Researcher: The site on this target, the nucleoside diphosphate kinase regulator from Pyxidicoccus, mixes greasy and charged side chains on strands and loops. How does a 63-residue minibinder cover the first kind while accommodating the second?

The target is: MHTPHTVAVTEFDLERLQRVLDLHGDTSHPESVEALEWKLSKALVTHPEAAPASLVTMNSTVLFEDEGKGEFQQVTLSYPKDAQGAPGRVSVLAPVGVALLGLSAGQRVELEVPGGRKRRLRVVAVPYQPEAAGHFHL

The starting binder is: NLPPGIVSRKEVARIAVETGMATLPLSEEQRARRREILARALALKDDDVDIDAVYAELRRVAQ

Computed backbone of the complex, before any changes:
């Protein structure tokens, strides 16, 4: 029996993410847009100053494990315009980005890749979270 | 959309230890204990590094 993940989003990120959804609602990312909408509809909303340091927020650097491969990766979760051509950044509209948003360290998520295969990712740590660093305007 | 490059388990351990050294108000004793944790991880083959154990040790040092 699955226990649903409880995910969270800051009020600041939610407002910006709603604008992202408004801008990309008719674009080439229909599955990611739908997944993001669903995630935000289920998320607990928190103040940025109250966000636990382990929470994956926008502009956080996230260390995660791809459990099927036993490989570790570090990405910065970014808004789409900031991820374009930027090494180490992943767009929140990319499958990995949608999947990681709102998770906390220790939580896992499955995502489906082209070809019908599934990847199981585990958030290991959030080495940089803007809110924990006092960077509330990113 | 491209994922960043894969990081080794030794590099994960280094990130964990060194980020805390730069950001946390650690005593010299706590800093020494963190360096020992990293040294033990670096002495292993990469595949033998247990990242969950590294983070657990780091949490104990913070007490």
């Amino acid at each position: 029996m699955h226990t649903p993940h409880t995910v969270a989003v800051t009020e600041f990120d939610l407002e910006r993410l709603q604008r992202v959804l408004d801008l990309h609602g008719d674009t080439s990312h229909p599955e990611s847009v739908e997944a993001l909408e669903w995630k935000l509809s289920k998320a607990l909303v928190t103040h940025p100053e109250a966000a636990p340091a382990s929470l994956v927020t926008m502009n956080s650097t996230v260390l995660f494990e791809d459990e099927g491969k036993g490989e570790f990766q570090q990405v910065t979760l970014s808004y789409p315009k900031d991820a374009q051509g930027a090494p180490g950044r992943v767009s929140v509209l990319a499958p990995v980005g949608v999947a990681l948003l709102g998770l906390s360290a220790g939580q896992r998520v499955e995502l489906e890749v082209p070809g019908g295969r599934k990847r199981r990712l585990r958030v290991v740590a959030v080495p940089y979270q803007p809110e924990a660093a006092g960077h509330f305007h990113l | 959309n491209l994922p960043p490059g894969i990081v080794s388990r030794k590099e994960v351990a280094r990130i964990a230890v060194e980020t805390g050294m730069a950001t946390l108000p650690l005593s010299e004793e706590q800093r020494a204990r963190r360096r020992e944790i990293l040294a033990r991880a670096l002495a292993l083959k990469d595949d033998d590094v247990d990242i969950d154990a590294v983070y657990a040790e780091l949490r104990r040092v913070a007490q």

Modeller: All structures and outcomes here are computed predictions, with no binding measured. Each round changes the template, meaning the best design so far.

Researcher: If R34F were made, would predicted binding suffer?

Modeller: No, it is predicted to improve, and Phe34 enters the template. Neither arginine nor phenylalanine at this position in the binder's second helix keeps a contact with the target, so the contacts don't explain the gain.

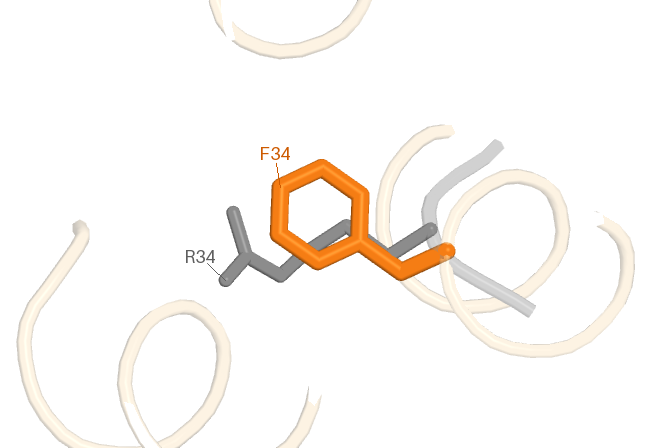
R34F, with the old side chain gray and the new one orange; target residues, otherwise blue, are too distant to appear. Here and below, any dashes link polar atoms that lie close in one sampled model; the discussion ignores those that don't recur across predictions.

Researcher: Does A32R give better affinity than the template has?

Modeller: No, computed affinity is about equal, so Ala32 stays. This position is also in the second helix, and neither side chain engages the target steadily.

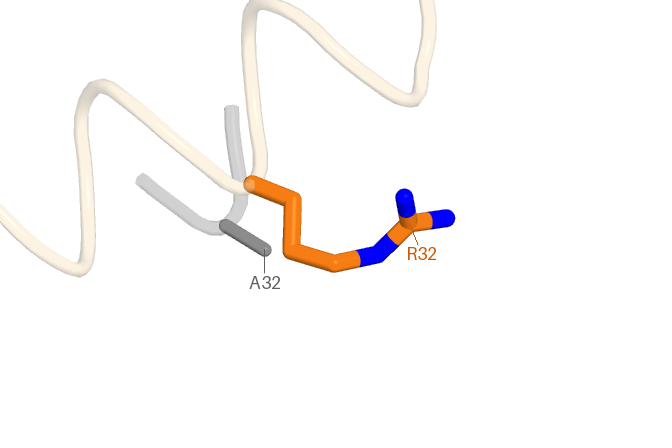
A32R, with no target residue near enough to draw.

Researcher: Does the A13V variant hold onto the target as well as before?

Modeller: No, it is expected to hold less well. Neither residue at this first-helix position has a lasting target contact, but the binder's Ile6 loses its packing against the target's Gln73. The bulkier valine may act indirectly.

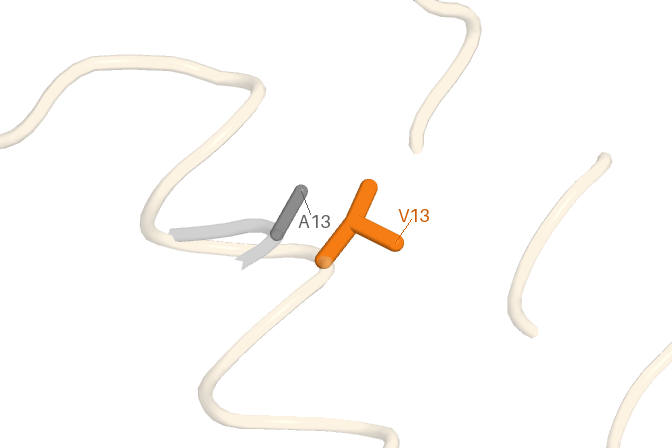
A13V, with no target residue within drawing range.

Researcher: How's binding affected by V12M?

Modeller: Very negatively, in the prediction. Val12, in the binder's first helix, rests against the target's Leu63 and Phe72. With methionine, the binder cannot be placed reliably, perhaps because the longer chain doesn't fit that hydrophobic patch.

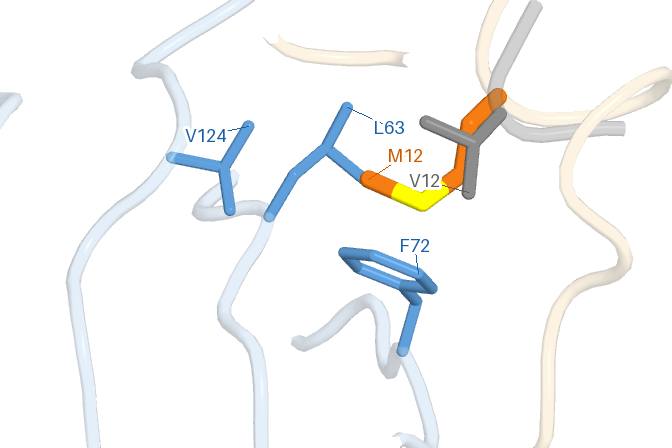
V12M beside the target's Leu63, Phe72 and Val124.

Researcher: Explain whether M21E gains or loses affinity.

Modeller: It gains predicted affinity, and Glu21 joins Phe34 in the template. Neither methionine nor glutamate at this first-helix position touches the target consistently, leaving the gain unexplained by contacts.

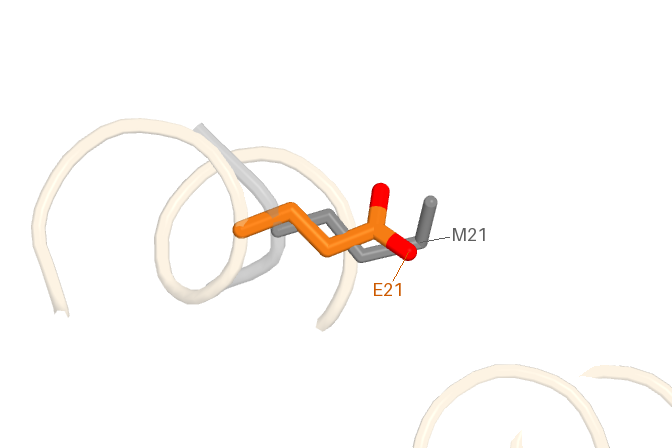
M21E, with no target residue close enough to show.

Researcher: Would binding suffer with R9Y?

Modeller: Yes, modelled binding suffers badly. In the template, Arg9 of the first helix lies against the target's Phe72. Tyrosine does too, and hydrogen-bonds to the target's Gly70 backbone. The binder's Ile6 and Ile15 pick up the target's Glu71 and Leu63 respectively, while its Tyr55 loses the target's Ala125. Those contacts don't account for so large a drop.

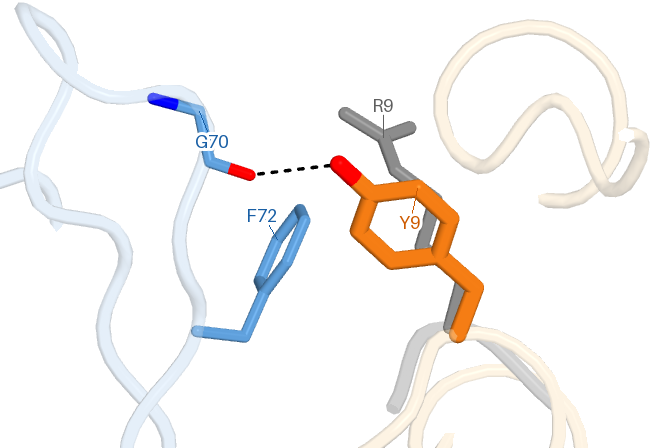
R9Y beside the target's Gly70 and Phe72.

Researcher: Does E28P improve on the template's affinity?

Modeller: No, predicted affinity is about the same, and Glu28 stays. This second-helix position has no stable target contact either way, and it appears to tolerate proline's restricted backbone.

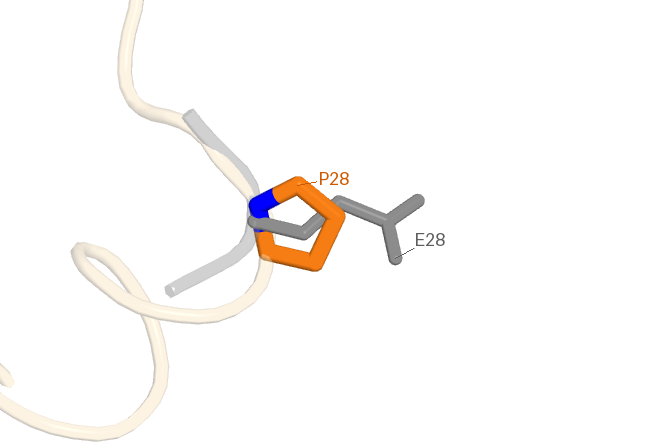
E28P, with no target residue near enough to appear.

Researcher: Does the T19V variant still hold on as well?

Modeller: Yes, just as well in the model, so Thr19 stays. Both side chains reach from the first helix to the target's Pro127, suggesting that their shared branched shape suffices without the hydroxyl. Elsewhere, the binder's Ile15 gains the target's Leu63, and its Tyr55 loses the target's Ala125.

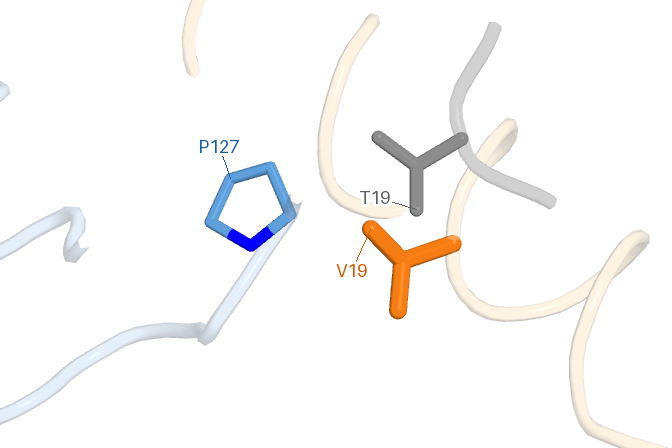
T19V beside the target's Pro127.

Researcher: What does V12Q do to binding?

Modeller: It sharply weakens predicted binding. Where valine gives packing on the target's Leu63 and Phe72, glutamine yields no trustworthy arrangement of the complex. It is longer and polar, and either property could be unwelcome against these nonpolar residues.

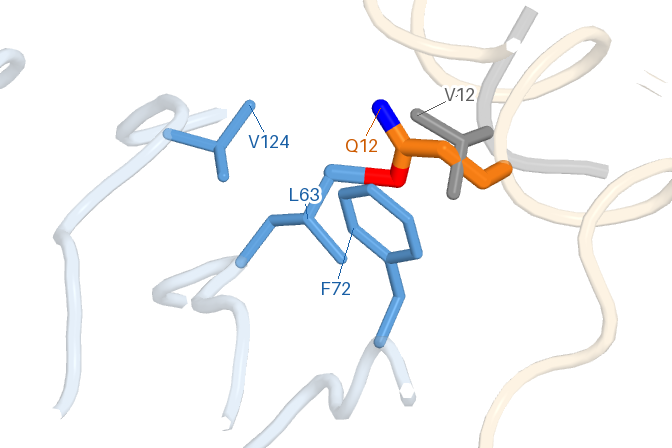
V12Q beside the target's Leu63, Phe72 and Val124.

Researcher: Does I15Q gain or lose affinity against the template?

Modeller: It loses a great deal of computed affinity. Ile15, in the binder's first helix, leans on the target's Pro127, whereas glutamine hydrogen-bonds to the target's Gln74. An amide gives up bonds to water to make that link, which probably repays little of the lost hydrophobic packing.

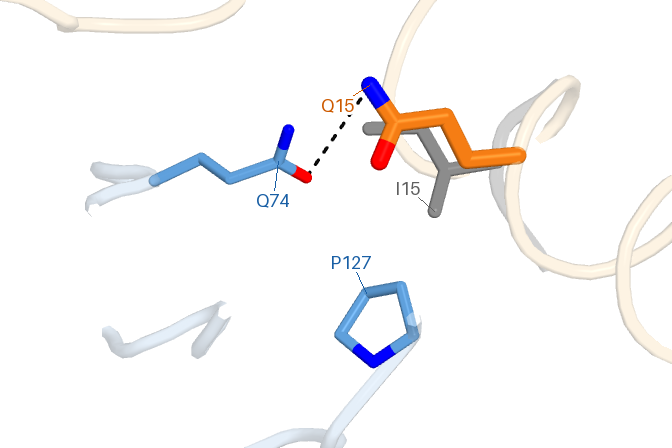
I15Q beside the target's Gln74 and Pro127.

Researcher: If V12I were made, would binding suffer?

Modeller: Yes, severely, according to the prediction. Isoleucine meets the target's Leu63 and Phe72 just as valine does, so the contact partners offer no explanation. The space may be too tight for even one extra carbon.

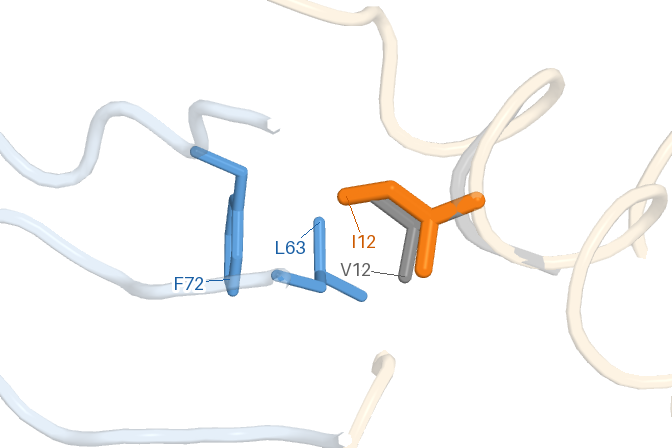
V12I beside the target's Leu63 and Phe72.

Researcher: Does D52E give better affinity?

Modeller: No, expected affinity is poorer. Both acids, from the binder's third helix, form a salt bridge with the target's Arg122. However, the binder's Thr19 and Tyr55 lose the target's Pro127 and Ala125 respectively. Keeping the bridge with a longer chain may nudge the binder away from those contacts.

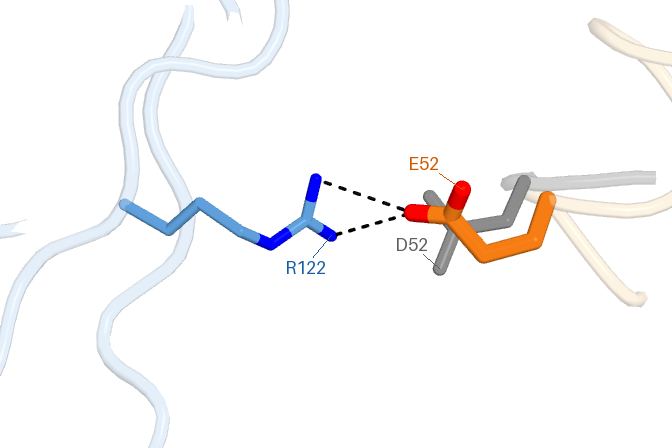
D52E beside the target's Arg122.

Researcher: Does the I51L variant keep its hold on the target?

Modeller: No, its predicted hold is far weaker. Ile51, in the binder's third helix, sits against the target's Phe72, and with leucine the binder's placement becomes uncertain. The two are equal in size and similarly greasy, so the branch position probably matters.

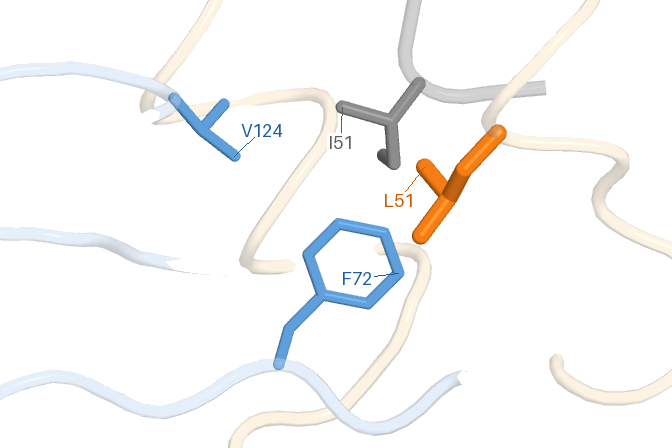
I51L beside the target's Phe72 and Val124.

Researcher: How does binding respond to V12F?

Modeller: It drops steeply in the model. Valine's fit against the target's Leu63 and Phe72 gives way to a complex with no dependable geometry. An aromatic ring is presumably too bulky, consistent with the other larger residues here.

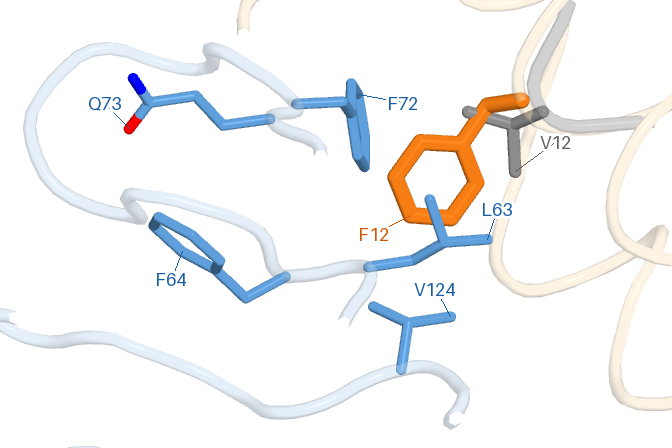
V12F among the target's Leu63, Phe64, Phe72, Gln73 and Val124.

Researcher: Explain whether R9H gains or loses affinity.

Modeller: It loses heavily in predicted affinity. Histidine keeps arginine's packing against the target's Phe72, so the contacts don't show why. Since tyrosine also fares poorly, arginine's charge or flexible reach may be what counts.

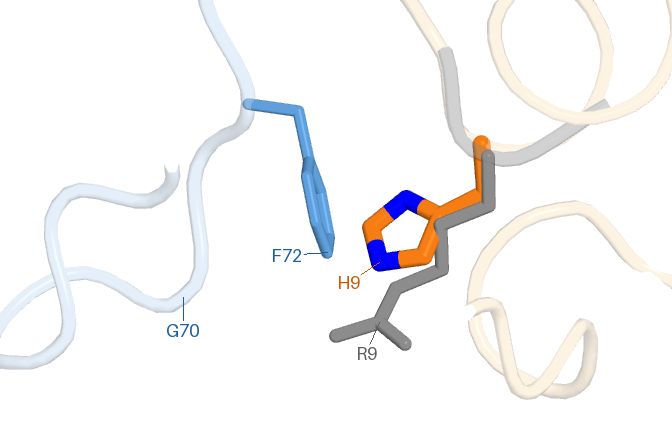
R9H beside the target's Gly70 and Phe72.

Researcher: Would I15N make binding suffer?

Modeller: Yes, computed binding suffers greatly. Isoleucine's contact with the target's Pro127 disappears, and asparagine only grazes the target's Gln74. As with glutamine, a polar amide seems a poor substitute for a hydrocarbon chain.

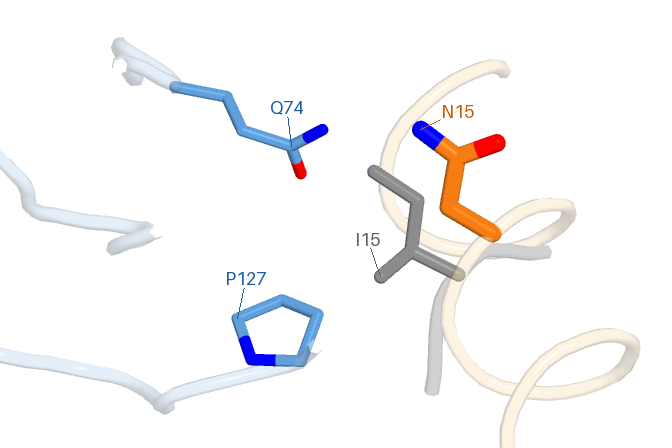
I15N beside the target's Gln74 and Pro127.

Researcher: Does Y55M give better affinity than the template has?

Modeller: Yes, predicted affinity is better, and Met55 is carried forward. Tyrosine, in the binder's third helix, covers the target's Val124 and Ala125, while methionine keeps only Val124. The binder also shifts, bringing its Ile6 against the target's Glu71, and its Val7 and Ile15 against the target's Leu63. The slimmer, flexible side chain may let it settle more snugly.

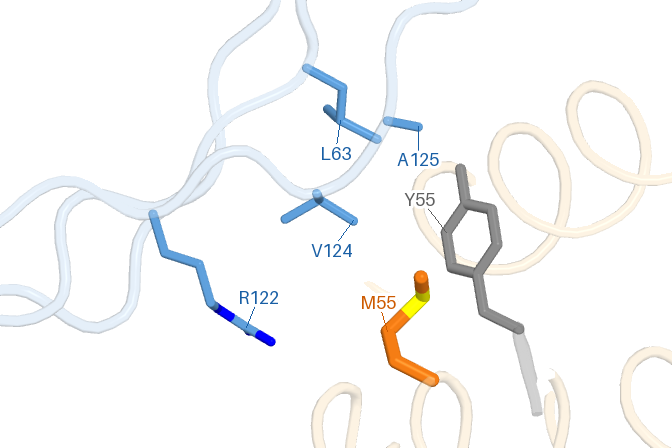
Y55M beside the target's Leu63, Arg122, Val124 and Ala125.

Researcher: Which design is best overall?

Modeller: The one combining M21E, R34F and Y55M, which is predicted to bind far better than the starting design and has a confidently modelled interface.

Its sequence is: NLPPGIVSRKEVARIAVETGEATLPLSEEQRARFREILARALALKDDDVDIDAVMAELRRVAQ

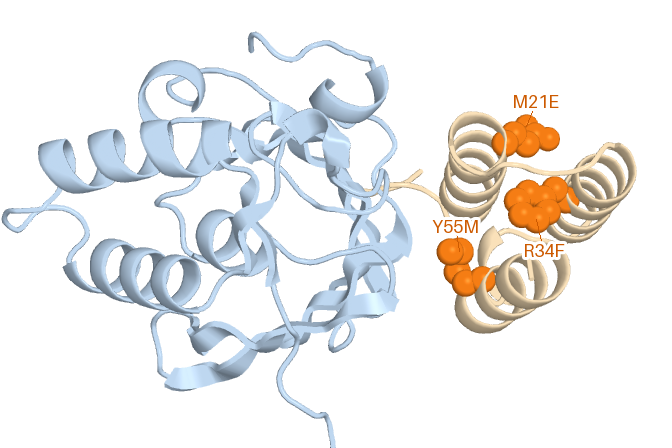
The whole final complex, with the target pale blue, the binder pale orange and the side chains that differ from the start as orange spheres.

Researcher: What does this target want from a binder?

Modeller: The predictions favor closely fitted hydrophobic cover for its strands. The target's Phe72 is met by the binder's Val7, Arg9, Val12 and Ile51, and its Leu63 by the binder's Val7, Val12 and Ile15. The binder's Ile15 and Thr19 also cover the target's loop residue Pro127. Polar links accompany this packing: the binder's Val7 pairs backbone to backbone with the target's Phe72, its Arg9 hydrogen-bonds to the target's Gly70 backbone, and its Asp52 bridges to the target's Arg122, despite lying near the target's like-charged Glu65.

On the binder, they favor a small valine at 12, isoleucine over polar amides at 15, isoleucine over leucine at 51, arginine over rings at 9, the shorter acid at 52 and methionine over tyrosine at 55. Position 19 accepts threonine or valine. Ala13, Glu21 and Phe34 are preferred without any steady target contact. Above all, the predictions argue against enlarging position 12, trading the packing at 15 for a polar contact, or assuming that a similar side chain will fit around the target's Phe72.